Scientist: The target is a bacterial mobilisation domain-containing protein from Pseudonocardiaceae.

Target sequence: MRYTDAEWADLCKVAAAEGMKPGAWAQQAAYEAAVRKLRGESSFGDDQVRELVVELREGRRVLANVGGSLNQVAKVANSTGQVPSVAAIGTMLRVVDRAVRSYSALAARVWSELRR

Starting minibinder sequence: DKYEKAVIELIADALIDELRIYARLIRLLAKHDPKKGKKLRKILRKGRKKIVKKLRKARKNNDVEKFKEAEKDAEDLAEELLDAFEELAEEEKD

Modelled complex:
Amino acid sequence: MRYTDAEWADLCKVAAAEGMKPGAWAQQAAYEAAVRKLRGESSFGDDQVRELVVELREGRRVLANVGGSLNQVAKVANSTGQVPSVAAIGTMLRVVDRAVRSYSALAARVWSELRR
Amino acid sequence: DKYEKAVIELIADALIDELRIYARLIRLLAKHDPKKGKKLRKILRKGRKKIVKKLRKARKNNDVEKFKEAEKDAEDLAEELLDAFEELAEEEKD
């Protein structure tokens, strides 16, 4: 592979910042890019944080689904007078409490990882 | 750094959604027992004020510890509401 003089100067700058010769840096970078493409992975640190953000969004989706269901129940109750029983409301409270506890545990994990 | 701000916003949004869910449940309960509904609404309103105040400070300062305090307050509020609701359910059996 041939580099222009400008391309070579840029490689030297980047490699020097990492304490490497430019040829060695380029070879390592190509290998790492190939590995990421074959595995579908991003760089190591970004993958960990990205997975945590995905988990947070999934947990919030569970809470939003519960809220959406309760919004529909409240809408029916307001328009028809058909109100869920006290027992059914209790079941809904317990489901929300469990979802909130799960989300709080996930949030604690996220904060712990962000502080590393 | 960019992930920290996104996480703060996700957590804050989730806590606000949680408070809305509890408000909806209390409104349904009030149709069965308006006095107990009113009592639970006061509990929710006081807890919500604490939580929202802490969330605003945490967003402004990117303060992880303040977000953790708000999350603990939300957990305590949930327990308080659940305990109060279970008292109401026991009275219905009578």

All structures and outcomes here are computed rather than measured.

In the first trial, does mutating the binder's aspartate 13 to leucine and phenylalanine 85 to methionine improve or worsen predicted binding?

Colleague: It worsens it, so the starting design remains the current lead. There, Asp13 touches target Arg60, and Phe85 rests against target Val86, Ile89, Gly90 and Leu93. The variant cannot be placed reliably; losing either the negative charge or the aromatic ring might be responsible.

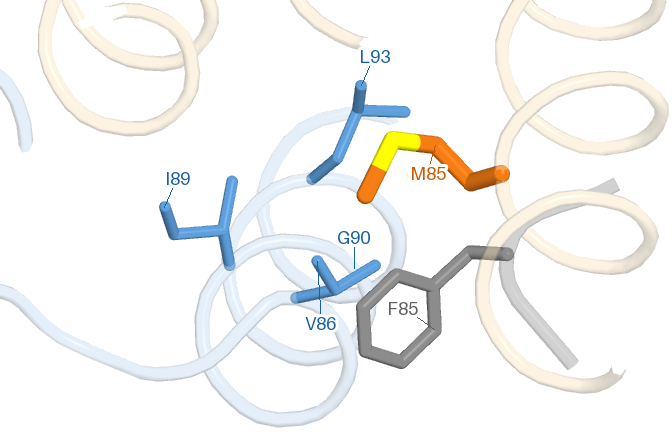
Binder phenylalanine 85 (gray) to methionine (orange), with target Val86, Ile89, Gly90 and Leu93 (blue). Here and below, any dashes link polar atoms that lie close in one sampled model; a bond that most other predictions lack is treated as absent in the text.

Scientist: If we introduce glutamate 79 to arginine and leucine 82 to glycine, should the binder improve?

Colleague: No, expect no meaningful change. Position 79 loses its salt bridge to target Arg101. Leu82 meets target Leu93 and Asp97, whereas glycine only grazes Leu93. Both original side chains seem dispensable, but the lead stands.

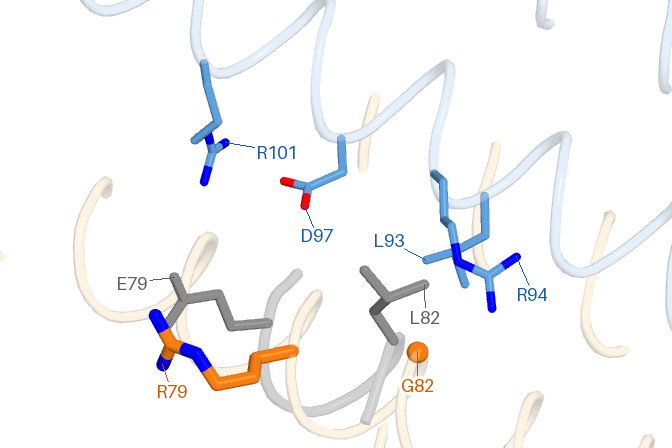
Leucine 82 to glycine and glutamate 79 to arginine, with target Leu93, Asp97 and Arg101.

Scientist: What would you anticipate from lysine 68 to glutamate with leucine 82 to tryptophan?

Colleague: Essentially no predicted change, so neither is kept. Position 68 trades a faint contact with target Trp111 for a salt bridge to target Arg115. Trp82 retains target Leu93, but binder Glu86 loses its bridge to target Arg94. Gains and losses may cancel.

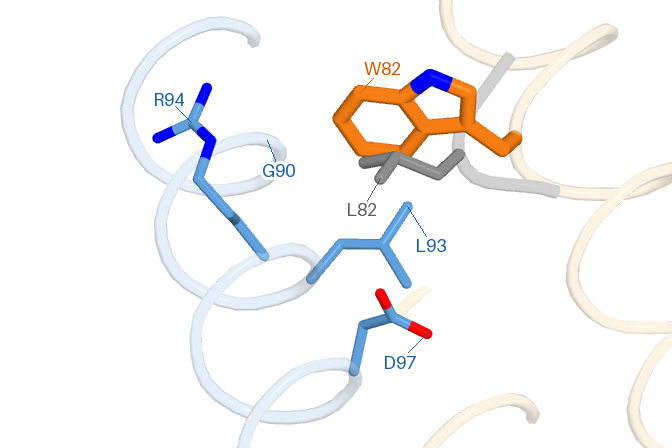
Leucine 82 to tryptophan, with target Leu93, Arg94 and Asp97.

Scientist: Does the binder hold on more tightly with lysine 31 to phenylalanine and histidine 32 to serine?

Colleague: Seemingly not; its predicted grip loosens. In the lead, Lys31 hydrogen-bonds to target Asn78, while His32 lies against target Val83, Ser85 and Val86 and bonds to the target's Pro84 backbone. Serine may be too short for that loop, but the variant's placement is uncertain and either mutation could matter.

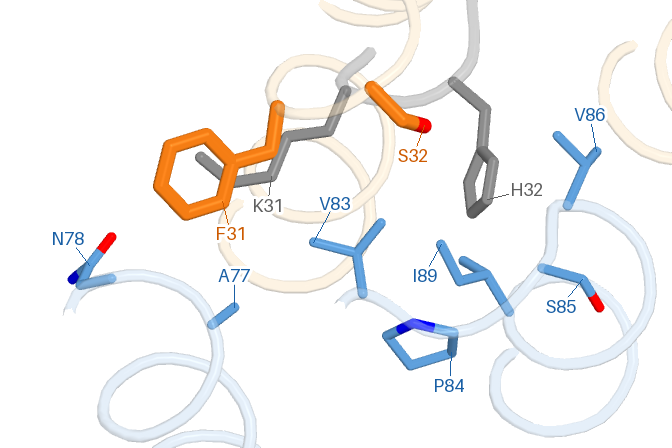
Lysine 31 to phenylalanine and histidine 32 to serine, with target Asn78, Val83 and Pro84.

Scientist: Do valine 64 to aspartate and glutamate 71 to leucine make a better or worse binder?

Colleague: Neither; it is predicted to stay comparable. Asp64 preserves valine's contact with target Trp111 and pairs with the oppositely charged target Arg115. Position 71 only skims the target either way. Again, a bridge to Arg115 comes without an overall gain, and the lead is unchanged.

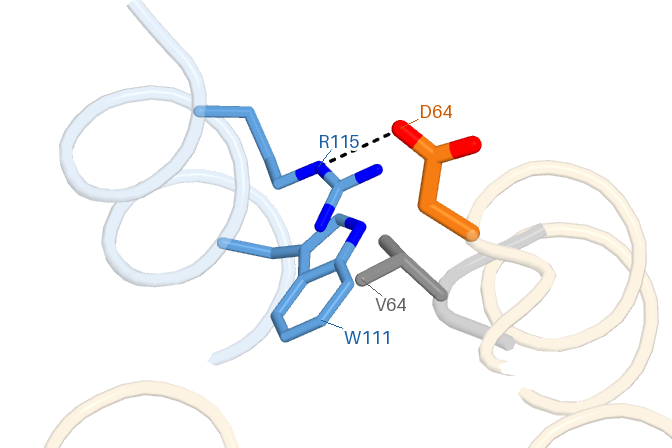
Valine 64 to aspartate, with target Trp111 and Arg115.

Scientist: Would the binder lose grip with lysine 31 to aspartate and lysine 68 to glutamine?

Colleague: No, its modelled grip stays about the same, and neither is adopted. Asp31 still touches target Val83 but gives up target Ala77 and the hydrogen bond to Asn78, suggesting that bond is optional. Gln68, like lysine, merely brushes target Trp111.

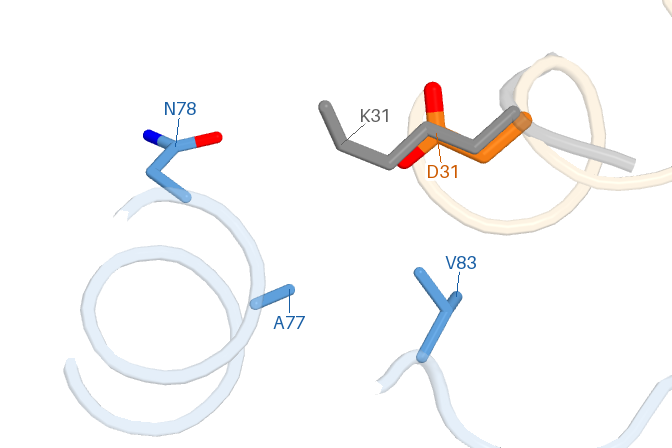
Lysine 31 to aspartate, with target Ala77, Asn78 and Val83.

Scientist: Can you tell me whether histidine 32 to tryptophan with lysine 68 to alanine improves or worsens binding?

Colleague: It worsens predicted binding, leaving no dependable bound arrangement. Lys68 hardly reaches the target and has been replaced twice without apparent cost. I therefore suspect tryptophan is too bulky where His32 meets target Val83 and Pro84, although the mutations are not separated.

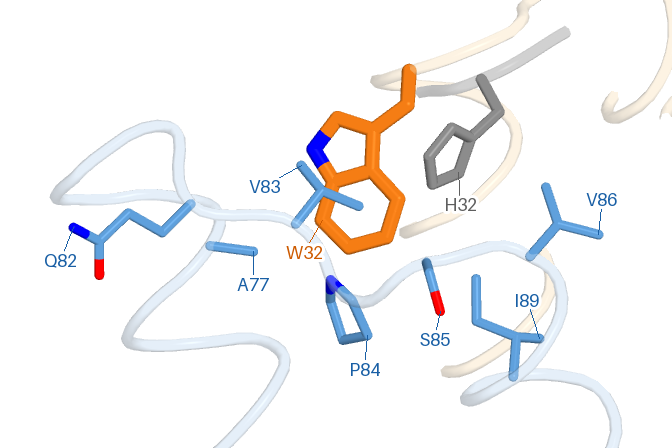
Histidine 32 to tryptophan, overlaid on the earlier design's pose, with target Val83, Pro84 and Val86.

Scientist: Should we expect improvement from leucine 25 to lysine and valine 64 to isoleucine?

Colleague: No, expect a decline. Leu25 sits among the target's Leu70, Met92 and Leu93, where burying a charge would plausibly be costly. The change at 64, beside target Trp111, is chemically milder, but no trustworthy model of this complex supports either explanation.

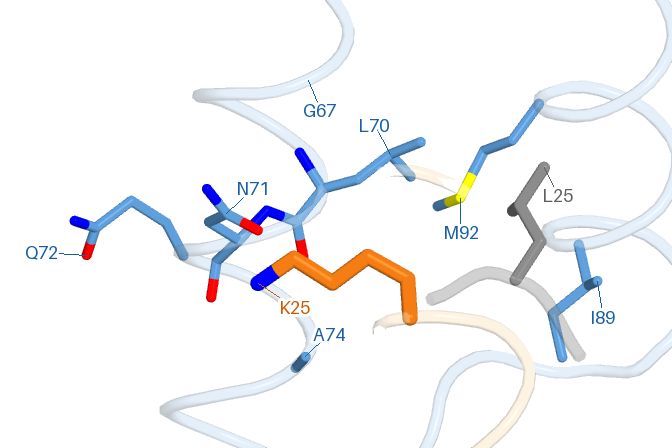
Leucine 25 to lysine, overlaid on the earlier design's pose, with target Leu70, Ile89 and Met92.

Scientist: What outcome would you anticipate for glutamate 71 to methionine and leucine 82 to tyrosine?

Colleague: Essentially no change in predicted binding. Met71 reaches target Ser104, and Tyr82 keeps leucine's partners, target Leu93 and Asp97. Position 82 appears tolerant of very different sizes. The starting design is still the current lead.

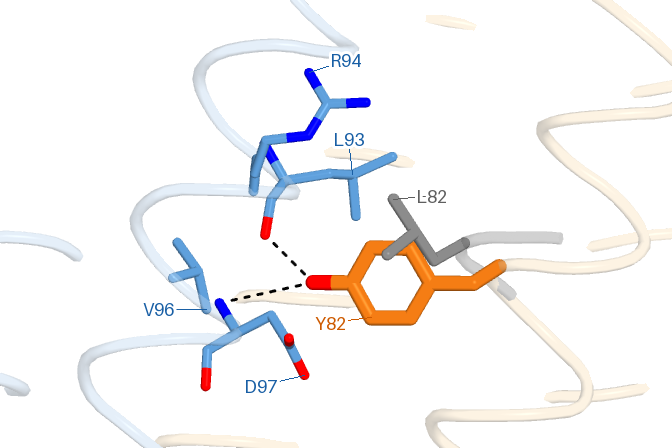
Leucine 82 to tyrosine, with target Leu93 and Asp97.

Scientist: Does the variant with leucine 25 to tyrosine and glutamate 65 to glutamine hold on more tightly?

Colleague: Seemingly yes, by a large predicted margin, and it becomes the current lead. Tyr25 keeps target Leu70, Met92 and Leu93, adds Ala74 and Ile89, and hydrogen-bonds to the target backbone at Leu70 and Ala74. A ring tipped with a hydroxyl plausibly suits a greasy patch with backbone groups within reach. Position 65 has no stable contact before or after, though this trial isolates neither mutation.

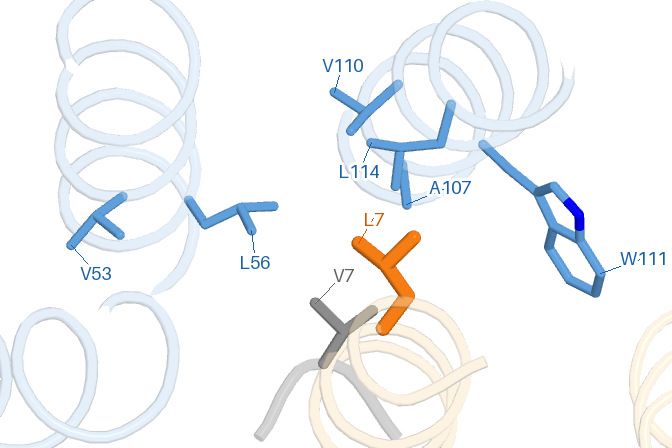
Scientist: Before taking that further, one trial belongs just ahead of that pair, made from the starting design. Do valine 7 to leucine and isoleucine 21 to tryptophan make it a better or worse binder?

Colleague: Neither; it is predicted to stay comparable to the start. Leu7 keeps target Val110 and Trp111, trading Leu56 and Leu114 for Ala107. Trp21 adds target Leu63 and Leu70, but binder Asp17 loses its salt bridge to target Arg60, perhaps offsetting that. Neither is kept; the Tyr25 and Gln65 pair that follows is carried forward.

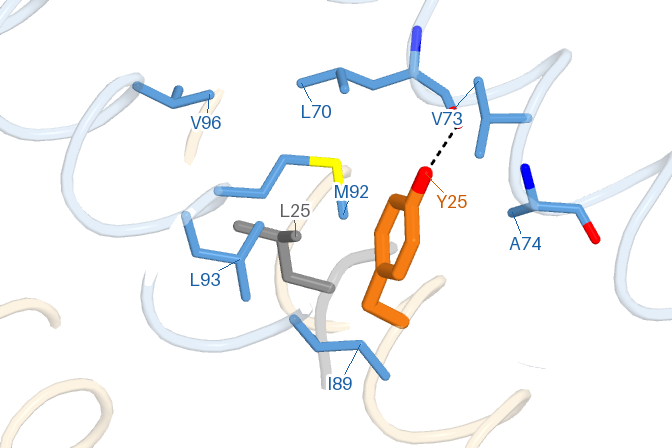
Leucine 25 to tyrosine, with target Leu70, Ala74, Ile89 and Met92.

Scientist: Would that new lead lose grip with arginine 24 to lysine and glutamate 71 to glycine?

Colleague: Yes, its predicted grip loosens greatly. Lys24 keeps arginine's neighbors, target Asn71 and Ala74. Position 71 loses only a glancing contact with target Ser104, and binder Leu88 leaves target Val86. The contacts do not explain so large a drop, though glycine can destabilize a helix.

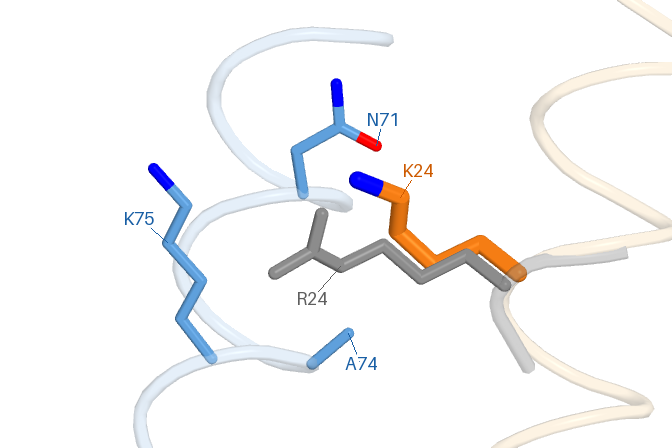
Arginine 24 to lysine, with target Asn71, Ala74 and Lys75.

Scientist: Do valine 7 to isoleucine and tyrosine 22 to glutamine improve or worsen binding?

Colleague: They improve predicted binding, and both join the current lead. Where Val7 touches only target Trp111, the larger Ile7 also reaches Ala107 and Val110. Gln22 largely withdraws from target Leu93. Fuller hydrophobic packing at 7 may help, but either mutation could contribute.

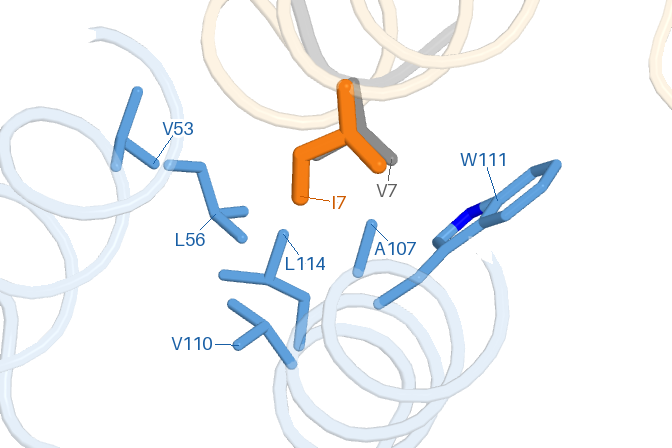
Valine 7 to isoleucine, with target Ala107, Val110 and Trp111.

Scientist: If we introduce lysine 31 to phenylalanine and glutamate 86 to tyrosine, should the binder improve?

Colleague: No, expect a steep decline, with no reliable placement. Phenylalanine cannot make Lys31's hydrogen bond to target Asn78, and tyrosine cannot make Glu86's salt bridge to target Arg94. Each link has vanished before without apparent cost, so the new rings or the combined loss may be the problem.

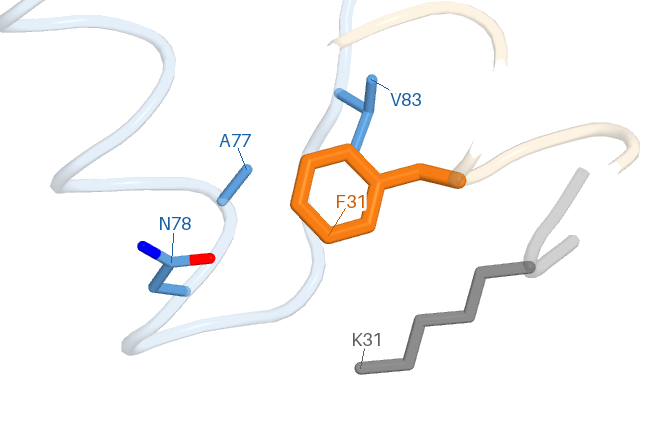
Lysine 31 to phenylalanine, with target Ala77, Asn78 and Val83.

Scientist: What do you anticipate from isoleucine 11 to phenylalanine and leucine 28 to isoleucine?

Colleague: A large predicted decline. Phe11 adds target Tyr103, but Ile28 loses target Ala77 and Asn78, keeping Ala74 and Val83. Binder Lys31 also loses its hydrogen bond, and binder Phe85 leaves target Val86. Extra bulk at 11 or altered branching at 28 may shift how the helix sits.

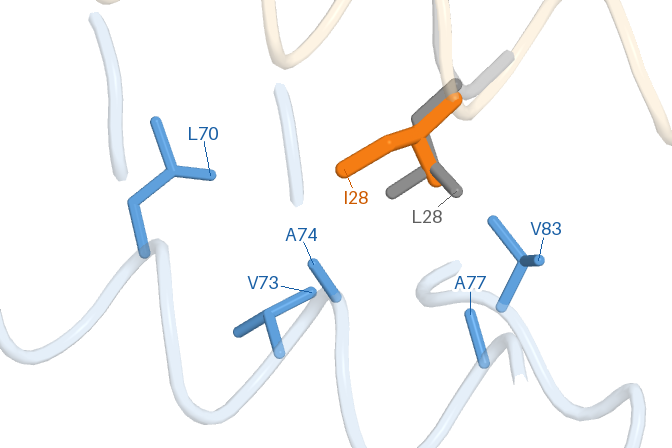
Leucine 28 to isoleucine, with the old binder overlaid on the new pose, beside target Ala74, Ala77 and Val83.

Scientist: Does the binder hold on more tightly with isoleucine 7 to tyrosine and lysine 31 to histidine?

Colleague: Seemingly yes; predicted binding improves, and both are kept. Tyr7 retains target Ala107 and Trp111 and swaps Val110 for Ala108, while His31 only grazes target Asn78. Binder Tyr3 moves from target Val49 and Arg50 to Leu52 and Leu56, and hydrogen-bonds to the target's Ala107 backbone. That rearrangement may underlie the pair's gain.

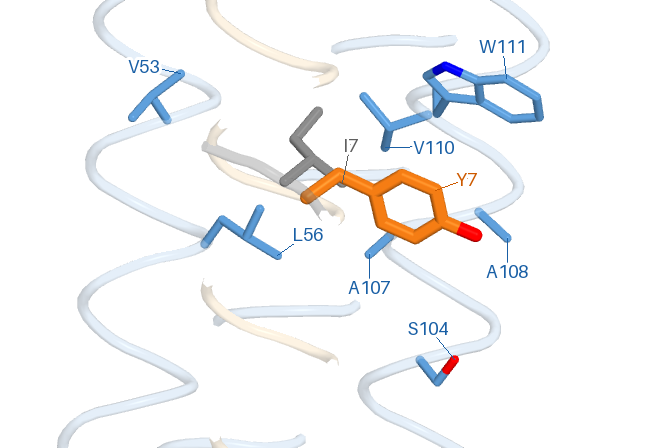
Isoleucine 7 to tyrosine, with target Ala107, Ala108 and Trp111.

Scientist: Which design is best overall?

Colleague: This one, carrying Tyr7, Gln22, Tyr25, His31 and Gln65. It is predicted to be far better than the start, with a confidently modelled interface.

Final sequence: DKYEKAYIELIADALIDELRIQARYIRLLAHHDPKKGKKLRKILRKGRKKIVKKLRKARKNNDVQKFKEAEKDAEDLAEELLDAFEELAEEEKD

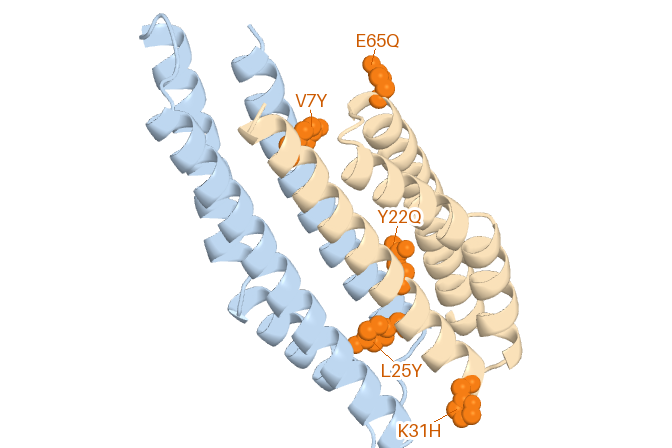
The final complex, with the target pale blue, the binder pale orange and the changed side chains as orange spheres.

Scientist: What does this target want from a binder?

Colleague: The predictions favor aromatic anchors toward both ends of the binder's first helix: Tyr3 and Tyr7 around target Ala107 and Trp111, and Tyr25 in the hydrophobic patch by target Leu70, where it also bonds to backbone. They favor keeping binder Leu28 and His32 against the target's Val83 loop, Phe85 on target Ile89 and Leu93, and acidic residues at 17 and 86 facing target Arg60 and Arg94. Binder positions 68 and 82 look permissive.

The binder residues to avoid, each seen only in paired mutations, are chiefly lysine at 25, phenylalanine at 31, and serine or tryptophan at 32. The predictions also disfavor Leu13 with Met85, Lys24 with Gly71, and Phe11 with Ile28, so even conservative-looking swaps deserve caution.